A phenylalanine on a loop of human trefoil factor 2, the target, stood out in this site, with side chains from both a strand and a helix of the 70-residue minibinder gathered around it. All structures and outcomes here were computed, and none was confirmed by experiment.

Target sequence: EKPSPCQCSRLSPHNRTNCGFPGITSDQCFDNGCCFDSSVTGVPWCFHPLPKQESDQCVMEVSDRRNCGYPGISPEECASRKCCFSNFIFEVPWCFFPKSVEDCHY

Starting binder: NLHIMKLNGNILILDKENLTVIFYLFLKDGRVLSRRQPISEGFSEKDFEKHADKMADRIAEKMLEQLAQQ

Here is the predicted structure of the unmutated complex.
């Protein structure tokens, strides 16, 4: 199955693990369940994706959170804004923008 | 410039200069606890007034939840 964009784009090109061979096509690469990206030279173009749990759009350091709500926003309202919700820590945004599909292009 | 609201015996403060909202919870045993939360630069006094009851209720609920775990 083809990996999601986030499983591919969040992996540094220098940390890629080769999943193909010279001349492999994108279709062949996707058939292997791997990511394809030919835009960076000197690194594998067909490479193993990140595990799905590491590609979770809401998993990030609290310092990386970009505020998407206001103090005390409900989980329901935060979800209506298509944002992530977590209220375990007070002094940080409880509602924050996901690592969006926009950041996961490839 | 601070904007203050009293809500059910508690106090909610908008501090636009520091981009924070501060909530003071007055407990029945006389203790006073406070928590701060960040706001975006575009969070207005109108937004603060519009959401004040919800903010106070939800922040107090979470503070009380954390106290019960101690």
């Amino acid at each position: 199955e083809k990996p999601s964009p986030c499983q591919c784009s969040r992996l540094s090109p220098h940390n890629r693990t080769n999943c193909g061979f010279p001349g492999i096509t994108s279709d062949q690469c996707f058939d292997n369940g791997c990511c394809f990206d030919s835009s960076v030279t000197g690194v594998p173009w067909c490479f193993h994706p990140l595990p799905k749990q590491e590609s979770d759009q809401c998993v990030m350091e609290v310092s990386d959170r970009r505020n998407c709500g206001y103090p005390g926003i409900s989980p329901e309202e935060c979800a209506s804004r298509k944002c992530c919700f977590s209220n375990f820590i007070f002094e940080v945004p409880w509602c924050f923008f996901p690592k969006s599909v926009e950041d996961c292009h490839y | 410039n601070l904007h203050i609201m009293k809500l059910n015996g508690n106090i909610l403060i908008l501090d636009k200069e520091n981009l924070t909202v501060i909530f003071y919870l007055f407990l029945k045993d006389g203790r006073v606890l406070s928590r701060r939360q960040p706001i975006s630069e575009g969070f207005s006094e109108k937004d603060f007034e519009k959401h004040a009851d919800k903010m106070a209720d939800r922040i107090a609920e979470k503070m009380l939840e954390q106290l019960a775990q101690q």

That residue, target Phe90, lay against binder Arg35, Gln37, Ile59, Lys62, Met63 and Gln66. The binder also reached target Trp94 and covered a second loop, from Tyr70 to Ser74. Each trial mutated the parent, the best design so far, and only a predicted improvement replaced it.

## Trial 1: I39N and R58H

For the I39N and R58H variant, binding was expected to be weaker than the parent's. Binder Ile39, in a loop, had touched target Pro71, while Arg58 on the helix had lain along target Gly72, Ile73 and Ser74, hydrogen bonding to the Gly72 backbone. The variant had no reliable pose. Asparagine's polarity or histidine's shorter reach could have been responsible.

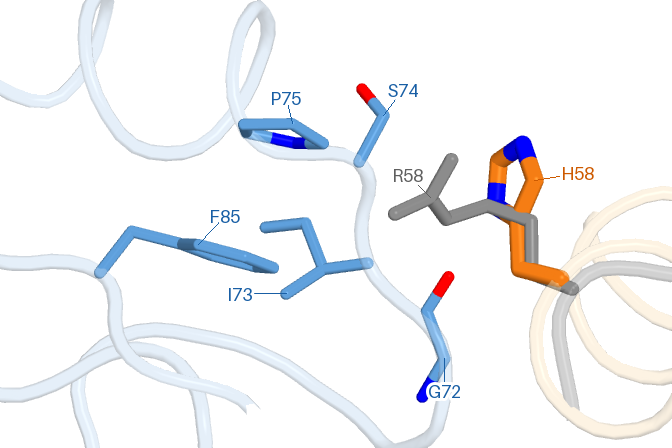
R58H near target Gly72, Ile73 and Ser74, with the old side chain in gray, the new one in orange and target residues in blue. The close-ups each come from a single predicted structure, whose polar contacts are dashed; the discussion ignores those that don't recur across predictions.

## Trial 2: I59L and K62A

I59L with K62A left the binder's predicted hold on the target about as it was. On the binder helix, Leu59 kept the contact with target Phe90 and added Trp94, while Ala62 still touched both rings but lost lysine's contact with Asn67. Binder Arg36 and Pro38 gained backbone hydrogen bonds to target Glu91 and Asn67, whereas binder Gln37 lost its bond to target Gly72 and Gln66 left Phe90. Gains and losses may have cancelled, and neither mutation was kept.

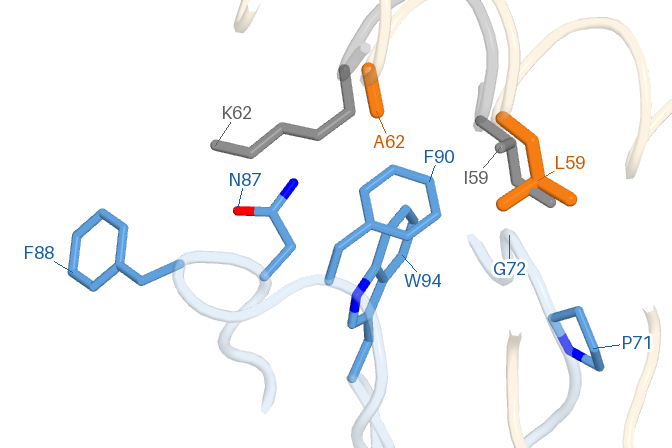
I59L and K62A beside target Asn87, Phe90 and Trp94.

## Trial 3: K62L

According to the structural model, K62L greatly decreased binding to the target. Binder Lys62 had rested against target Asn87, Phe90 and Trp94, and with leucine the complex could not be placed with confidence. A branched hydrophobic side chain may have been a poor substitute for a flexible chain that could cross the rings and end in a polar tip.

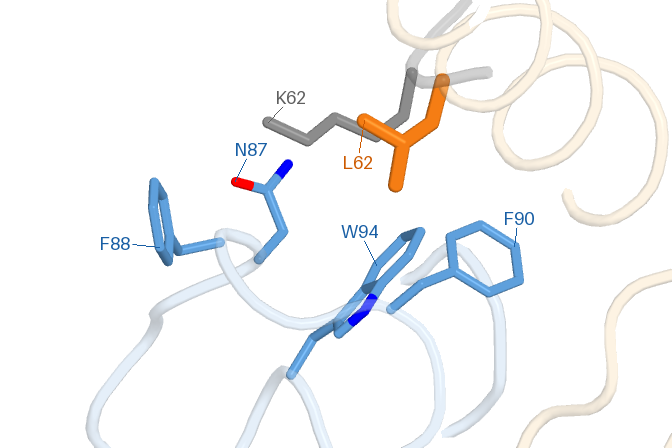
K62L among target Asn87, Phe88, Phe90 and Trp94.

## Trial 4: R36K and P38L

With R36K and P38L, binding was expected to be far weaker than the parent's. On the binder strand, Pro38 had fitted against target Val92 and Pro93, while Arg36 had only grazed Phe90 and Glu91. No dependable pose emerged. Losing proline's compact ring seemed the likelier cause, although neither mutation was tested alone.

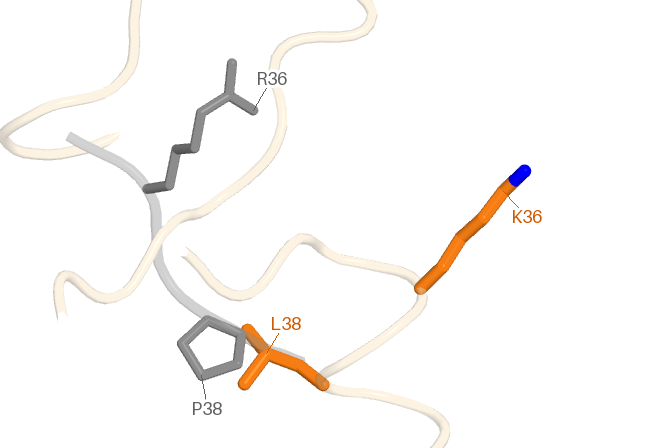
P38L and R36K, with the old binder laid onto the new pose.

## Trial 5: R35L and I59M

R35L with I59M loosened the modelled hold relative to the parent. Binder Arg35 and Ile59 had both met target Phe90, from the strand and the helix respectively. The replacements were hydrophobic and might have suited an aromatic ring, but their placement was uncertain, so no contacts were available to explain the loss.

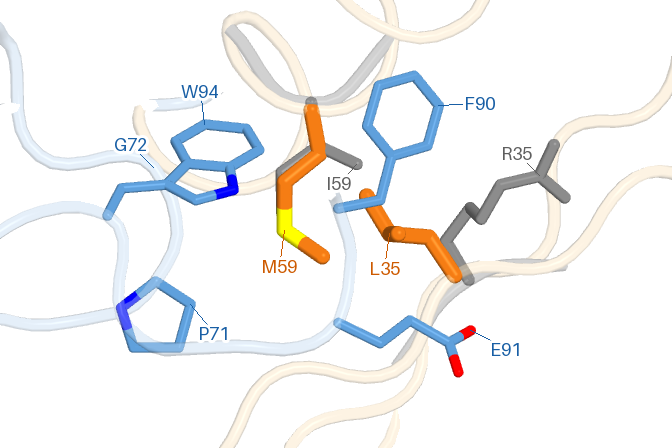
R35L and I59M near target Pro71, Phe90, Glu91 and Trp94.

## Trial 6: I59Y and Q66E

In the prediction, I59Y with Q66E decreased binding. Both original residues on the binder helix had leaned on target Phe90, and the variant found no convincing pose. Tyrosine may have been too bulky at position 59, or a negative charge at 66 may have suited the target loop poorly. The trial could not separate the two.

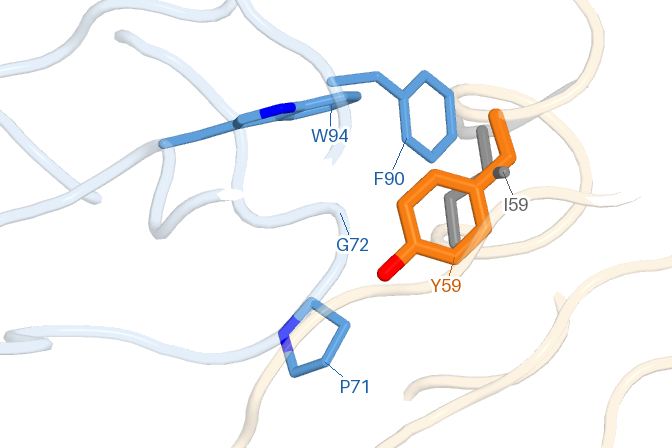
I59Y near target Pro71, Gly72, Phe90 and Trp94.

## Trial 7: Q37V

For the Q37V variant, expected binding was on par with the parent's. Valine on the binder strand preserved glutamine's packing against target Pro71, Phe90 and Trp94, but could not make its hydrogen bonds to the Gly72 and Phe90 backbone. Binder Ile59 also took over from Lys62 in touching target Trp94. This suggested that packing mattered more at position 37 than side-chain hydrogen bonds. The parent kept Gln37.

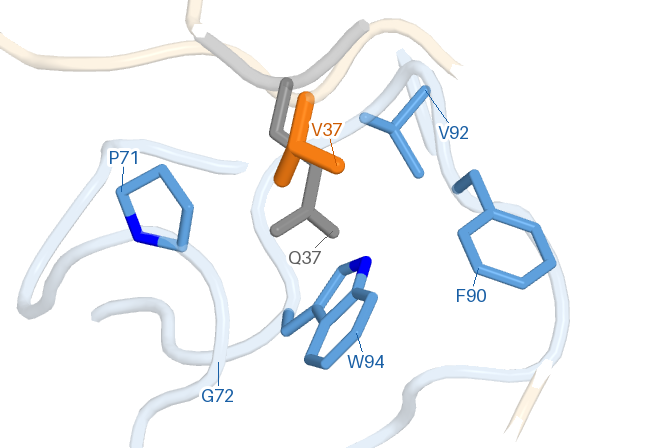
Q37V among target Pro71, Gly72, Phe90 and Trp94.

## Trial 8: K62A

K62A alone left the predicted hold looser than the parent's. Alanine removed most of the binder side chain that had met target Asn87, Phe90 and Trp94, and the pose became uncertain. The same mutation had been tolerated alongside I59L in trial 2, so Leu59 appeared to have compensated there, perhaps through its contact with target Trp94.

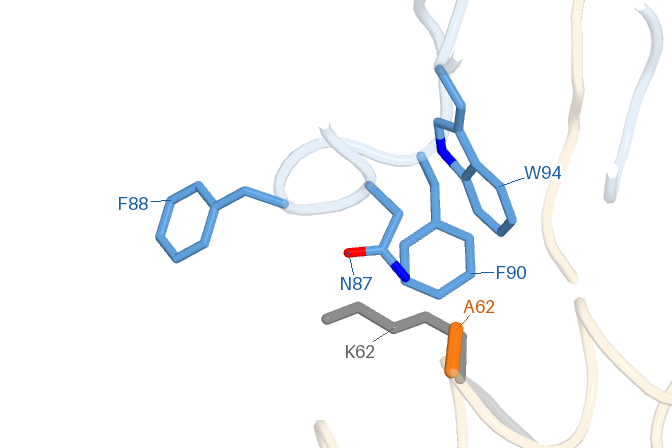
K62A beside target Asn87, Phe88, Phe90 and Trp94.

## Trial 9: T20V and R58Y

According to the model, T20V with R58Y sharply decreased binding. Binder Thr20, on a strand, had made no lasting contact with the target, whereas Arg58 had followed the target loop from Gly72 to Ser74 and bonded to its backbone. No trustworthy pose remained. As in trial 1, a ring may have been unable to stand in for arginine, though both trials included a second mutation.

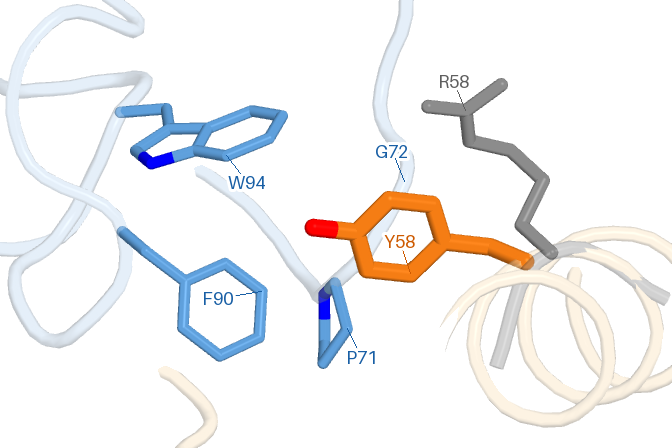
R58Y with target Pro71, Gly72, Phe90 and Trp94, the old binder laid onto the new pose.

## Trial 10: F43V and Q66K

The F43V and Q66K variant was expected to bind much more weakly than the parent. Binder Phe43, in a loop, had packed against target Tyr70, and binder Gln66 against target Phe90. Neither replacement could be located reliably. Shrinking the aromatic partner of Tyr70 was a plausible cause, but a cost from the lysine could not be excluded.

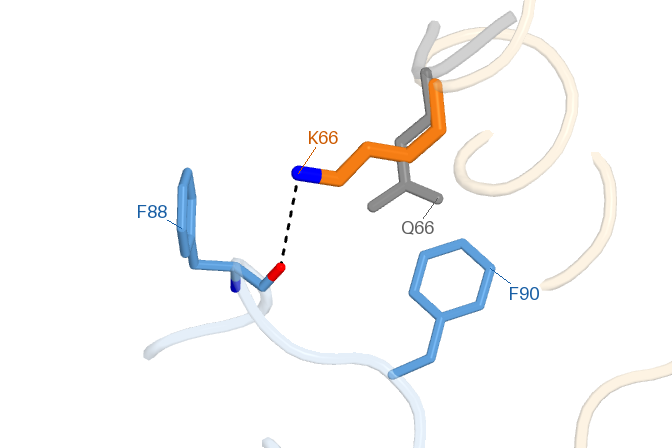
Q66K near target Phe88 and Phe90.

## Trial 11: Q37F and K62R

Q37F with K62R tightened the predicted hold, and this variant became the parent. Binder Phe37 packed against target Pro71, Glu91 and Trp94, giving up glutamine's hydrogen bonds and its contact with Phe90. Binder Arg62 stayed on target Phe90 and Trp94 and added hydrogen bonds to the backbone of Asn87 and Phe88.

Along the binder strand, Arg35 now touched target Glu91, and Arg36 and Pro38 formed backbone hydrogen bonds to Glu91 and Asn67. Binder Ile59 came off target Phe90. A ring suited to proline and tryptophan and a guanidinium suited to backbone carbonyls could each have contributed.

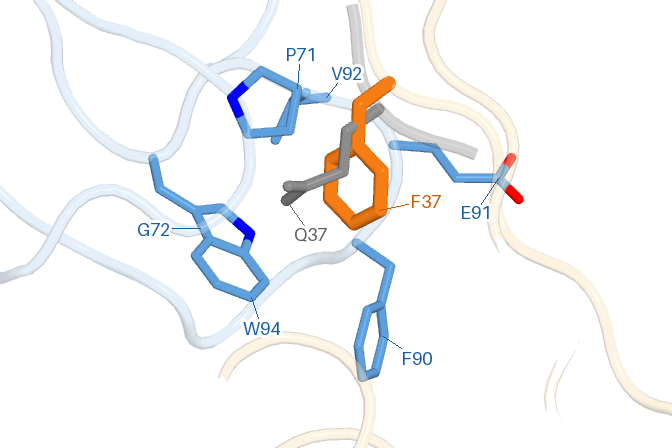
Q37F among target Pro71, Phe90, Glu91 and Trp94.

## Trial 12: H51Y

In the model, H51Y left binding essentially unaffected. His51 on the binder helix had both packed against and hydrogen bonded to target Tyr70. Tyrosine kept only the packing, and binder Arg62 lost its bond to target Phe88. Either ring seemed adequate beside Tyr70, and the mutation was not carried forward.

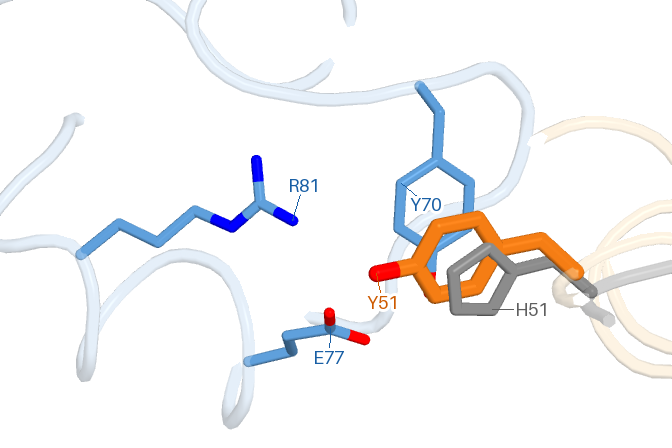
H51Y near target Tyr70, Glu77 and Arg81.

## Trial 13: F37Q and S44T

For F37Q with S44T, binding was expected to be weaker than the parent's. Binder Gln37 touched target Pro71 and Trp94 and regained its bond to Gly72, but lost the contact with Glu91. The strand's backbone bonds to target Glu91 and Asn67 also disappeared, and new contacts, including a bond from binder Arg58 to target Ile73, did not make up the difference. Binder loop position 44 made no steady target contact with either side chain, so the loss probably came from removing Phe37, which the parent retained.

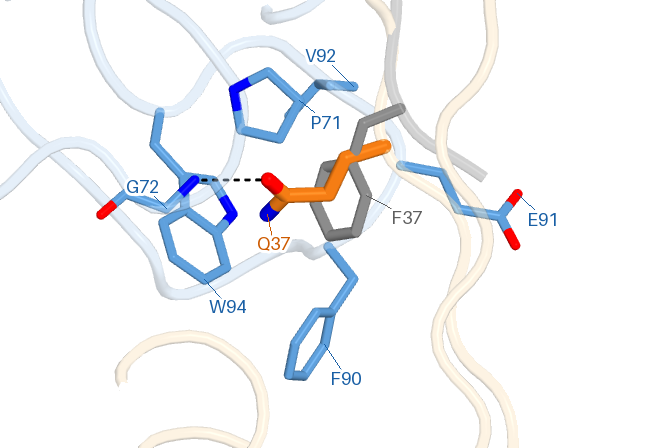
F37Q among target Pro71, Gly72, Glu91 and Trp94.

## Trial 14: Q66R

Q66R made the computed hold tighter and was carried into the parent. Near the end of the binder helix, arginine preserved glutamine's packing against target Phe90 and added a hydrogen bond to the backbone of Phe88. No other contacts changed. The longer side chain apparently did what Arg62 had done, lying along the ring while its tip reached the loop backbone.

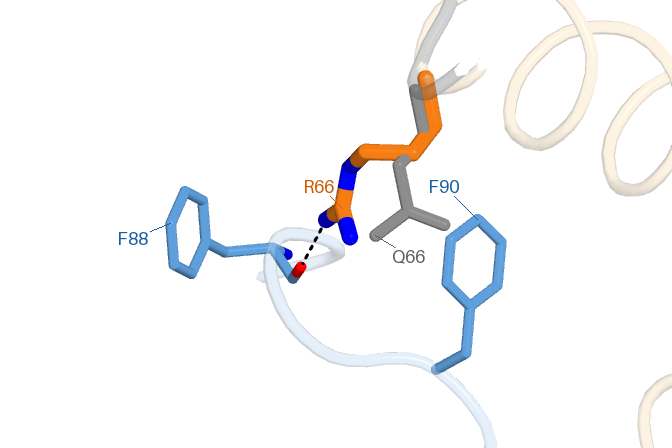
Q66R beside target Phe88 and Phe90.

## Trial 15: I59V

According to the model, I59V decreased binding. Binder Ile59 had rested on target Pro71 in this parent, but the smaller valine only brushed Gly72 and Trp94. Along the helix, binder His51 lost its hydrogen bond to target Tyr70 and Met55 its packing there, although binder Phe37 gained target Phe90. Valine probably left the space underfilled, and Ile59 stayed.

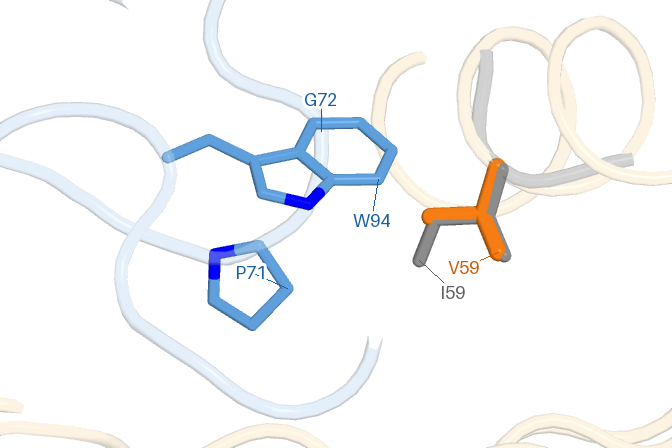
I59V near target Pro71, Gly72 and Trp94.

## Trial 16: R35E

The R35E variant was expected to bind more weakly than the parent. Binder Arg35 had lain against target Phe90 and Glu91. Glutamate kept the ring contact but put a negative charge close to Glu91, which lost its backbone bond with binder Arg36 and its packing with binder Phe37. The salt bridge from binder Lys54 to target Glu77 also broke. Repulsion at Glu91 was the simplest explanation, and the mutation was dropped.

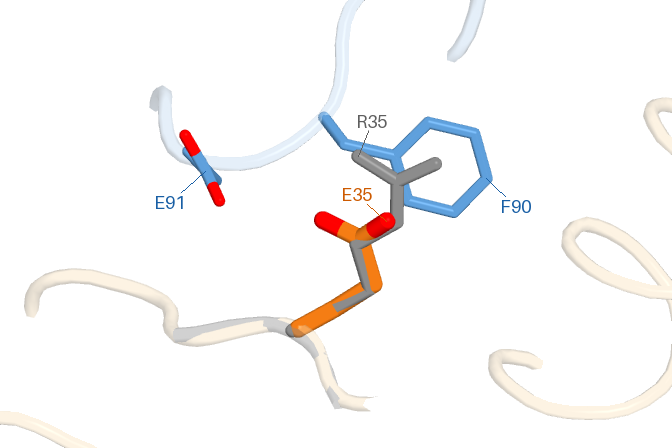
R35E beside target Phe90 and Glu91.

## Trial 17: R35K

R35K left the predicted hold slightly tighter, and the variant became the parent. Binder Lys35 met target Phe90 and Glu91 just as arginine had. Together with trial 16, this suggested a preference for positive charge here, although the contacts did not explain lysine's small advantage.

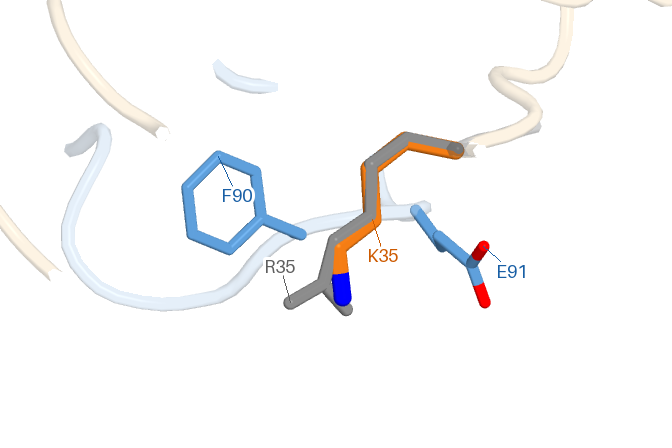
R35K beside target Phe90 and Glu91.

## Trial 18: E45D and A60M

In the prediction, E45D with A60M left binding about the same. Neither position on the binder helix touched the target consistently, before or after. Binder Arg62 gained a bond to the target Phe88 backbone, while binder Pro38 lost its bond to target Asn67 and binder Lys54 its links to target Tyr70 and Glu77. These indirect shifts had little apparent net effect, and the parent stood.

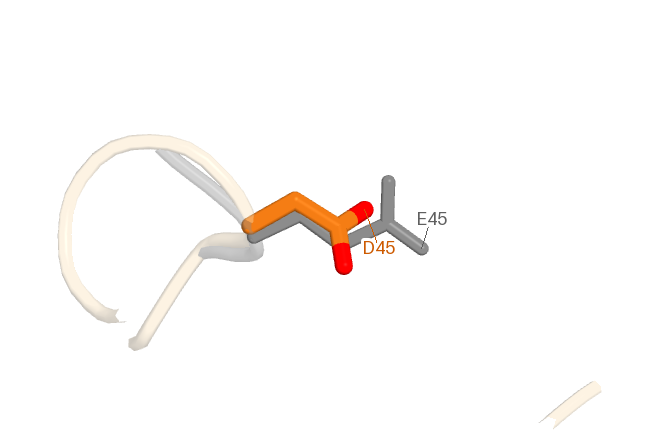
E45D on the binder, with no target residue close enough to be drawn.

## Trial 19: H51Y

For H51Y on the updated parent, expected binding was again on par. Binder Tyr51 packed against target Tyr70 without histidine's hydrogen bond, and binder Phe37 traded target Glu91 for Phe90. Binder Lys54 once more lost its hydrogen bond to target Tyr70 and its salt bridge with Glu77, which suggested that they contributed little. His51 was retained.

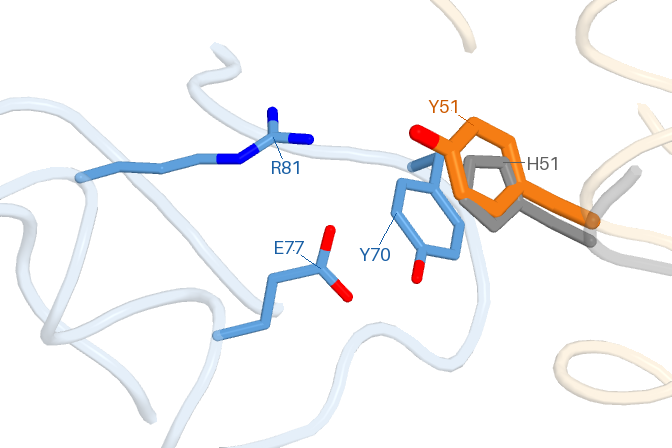
H51Y beside target Tyr70, Glu77 and Arg81.

## The final design

The best design came from trial 17 and carried R35K, Q37F, K62R and Q66R. Its predicted binding was far better than the starting binder's, with moderate confidence in the modelled interface.

Final binder: NLHIMKLNGNILILDKENLTVIFYLFLKDGRVLSKRFPISEGFSEKDFEKHADKMADRIAERMLERLAQQ

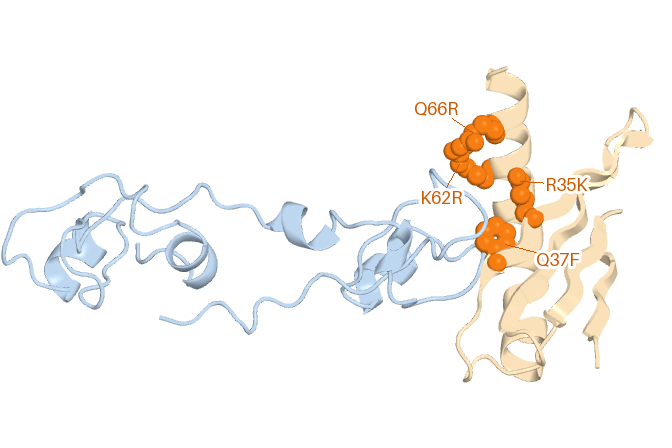
The whole final complex, with the target in pale blue, the binder in pale orange and the side chains that differ from the start as orange spheres.

The predictions favored long, positively charged side chains around target Phe90. Arginines at binder positions 62 and 66 lay against the ring and bonded to the backbone of target Asn87 and Phe88, while lysine, or nearly as well arginine, suited position 35 beside target Glu91. Position 37 appeared best served by phenylalanine against target Pro71 and Trp94, flanked by backbone hydrogen bonds from binder Arg36 and Pro38. Position 59 called for a hydrophobic side chain the size of isoleucine or leucine, and position 51 accepted histidine or tyrosine.

The predictions also supported keeping binder Pro38 against target Val92 and Pro93, binder Phe43 against target Tyr70, and binder Arg58 along the target Gly72 loop, though that evidence came only from paired mutations. They disfavored a negative charge at binder position 35, the smaller valine at 59, and leucine or an uncompensated alanine at 62.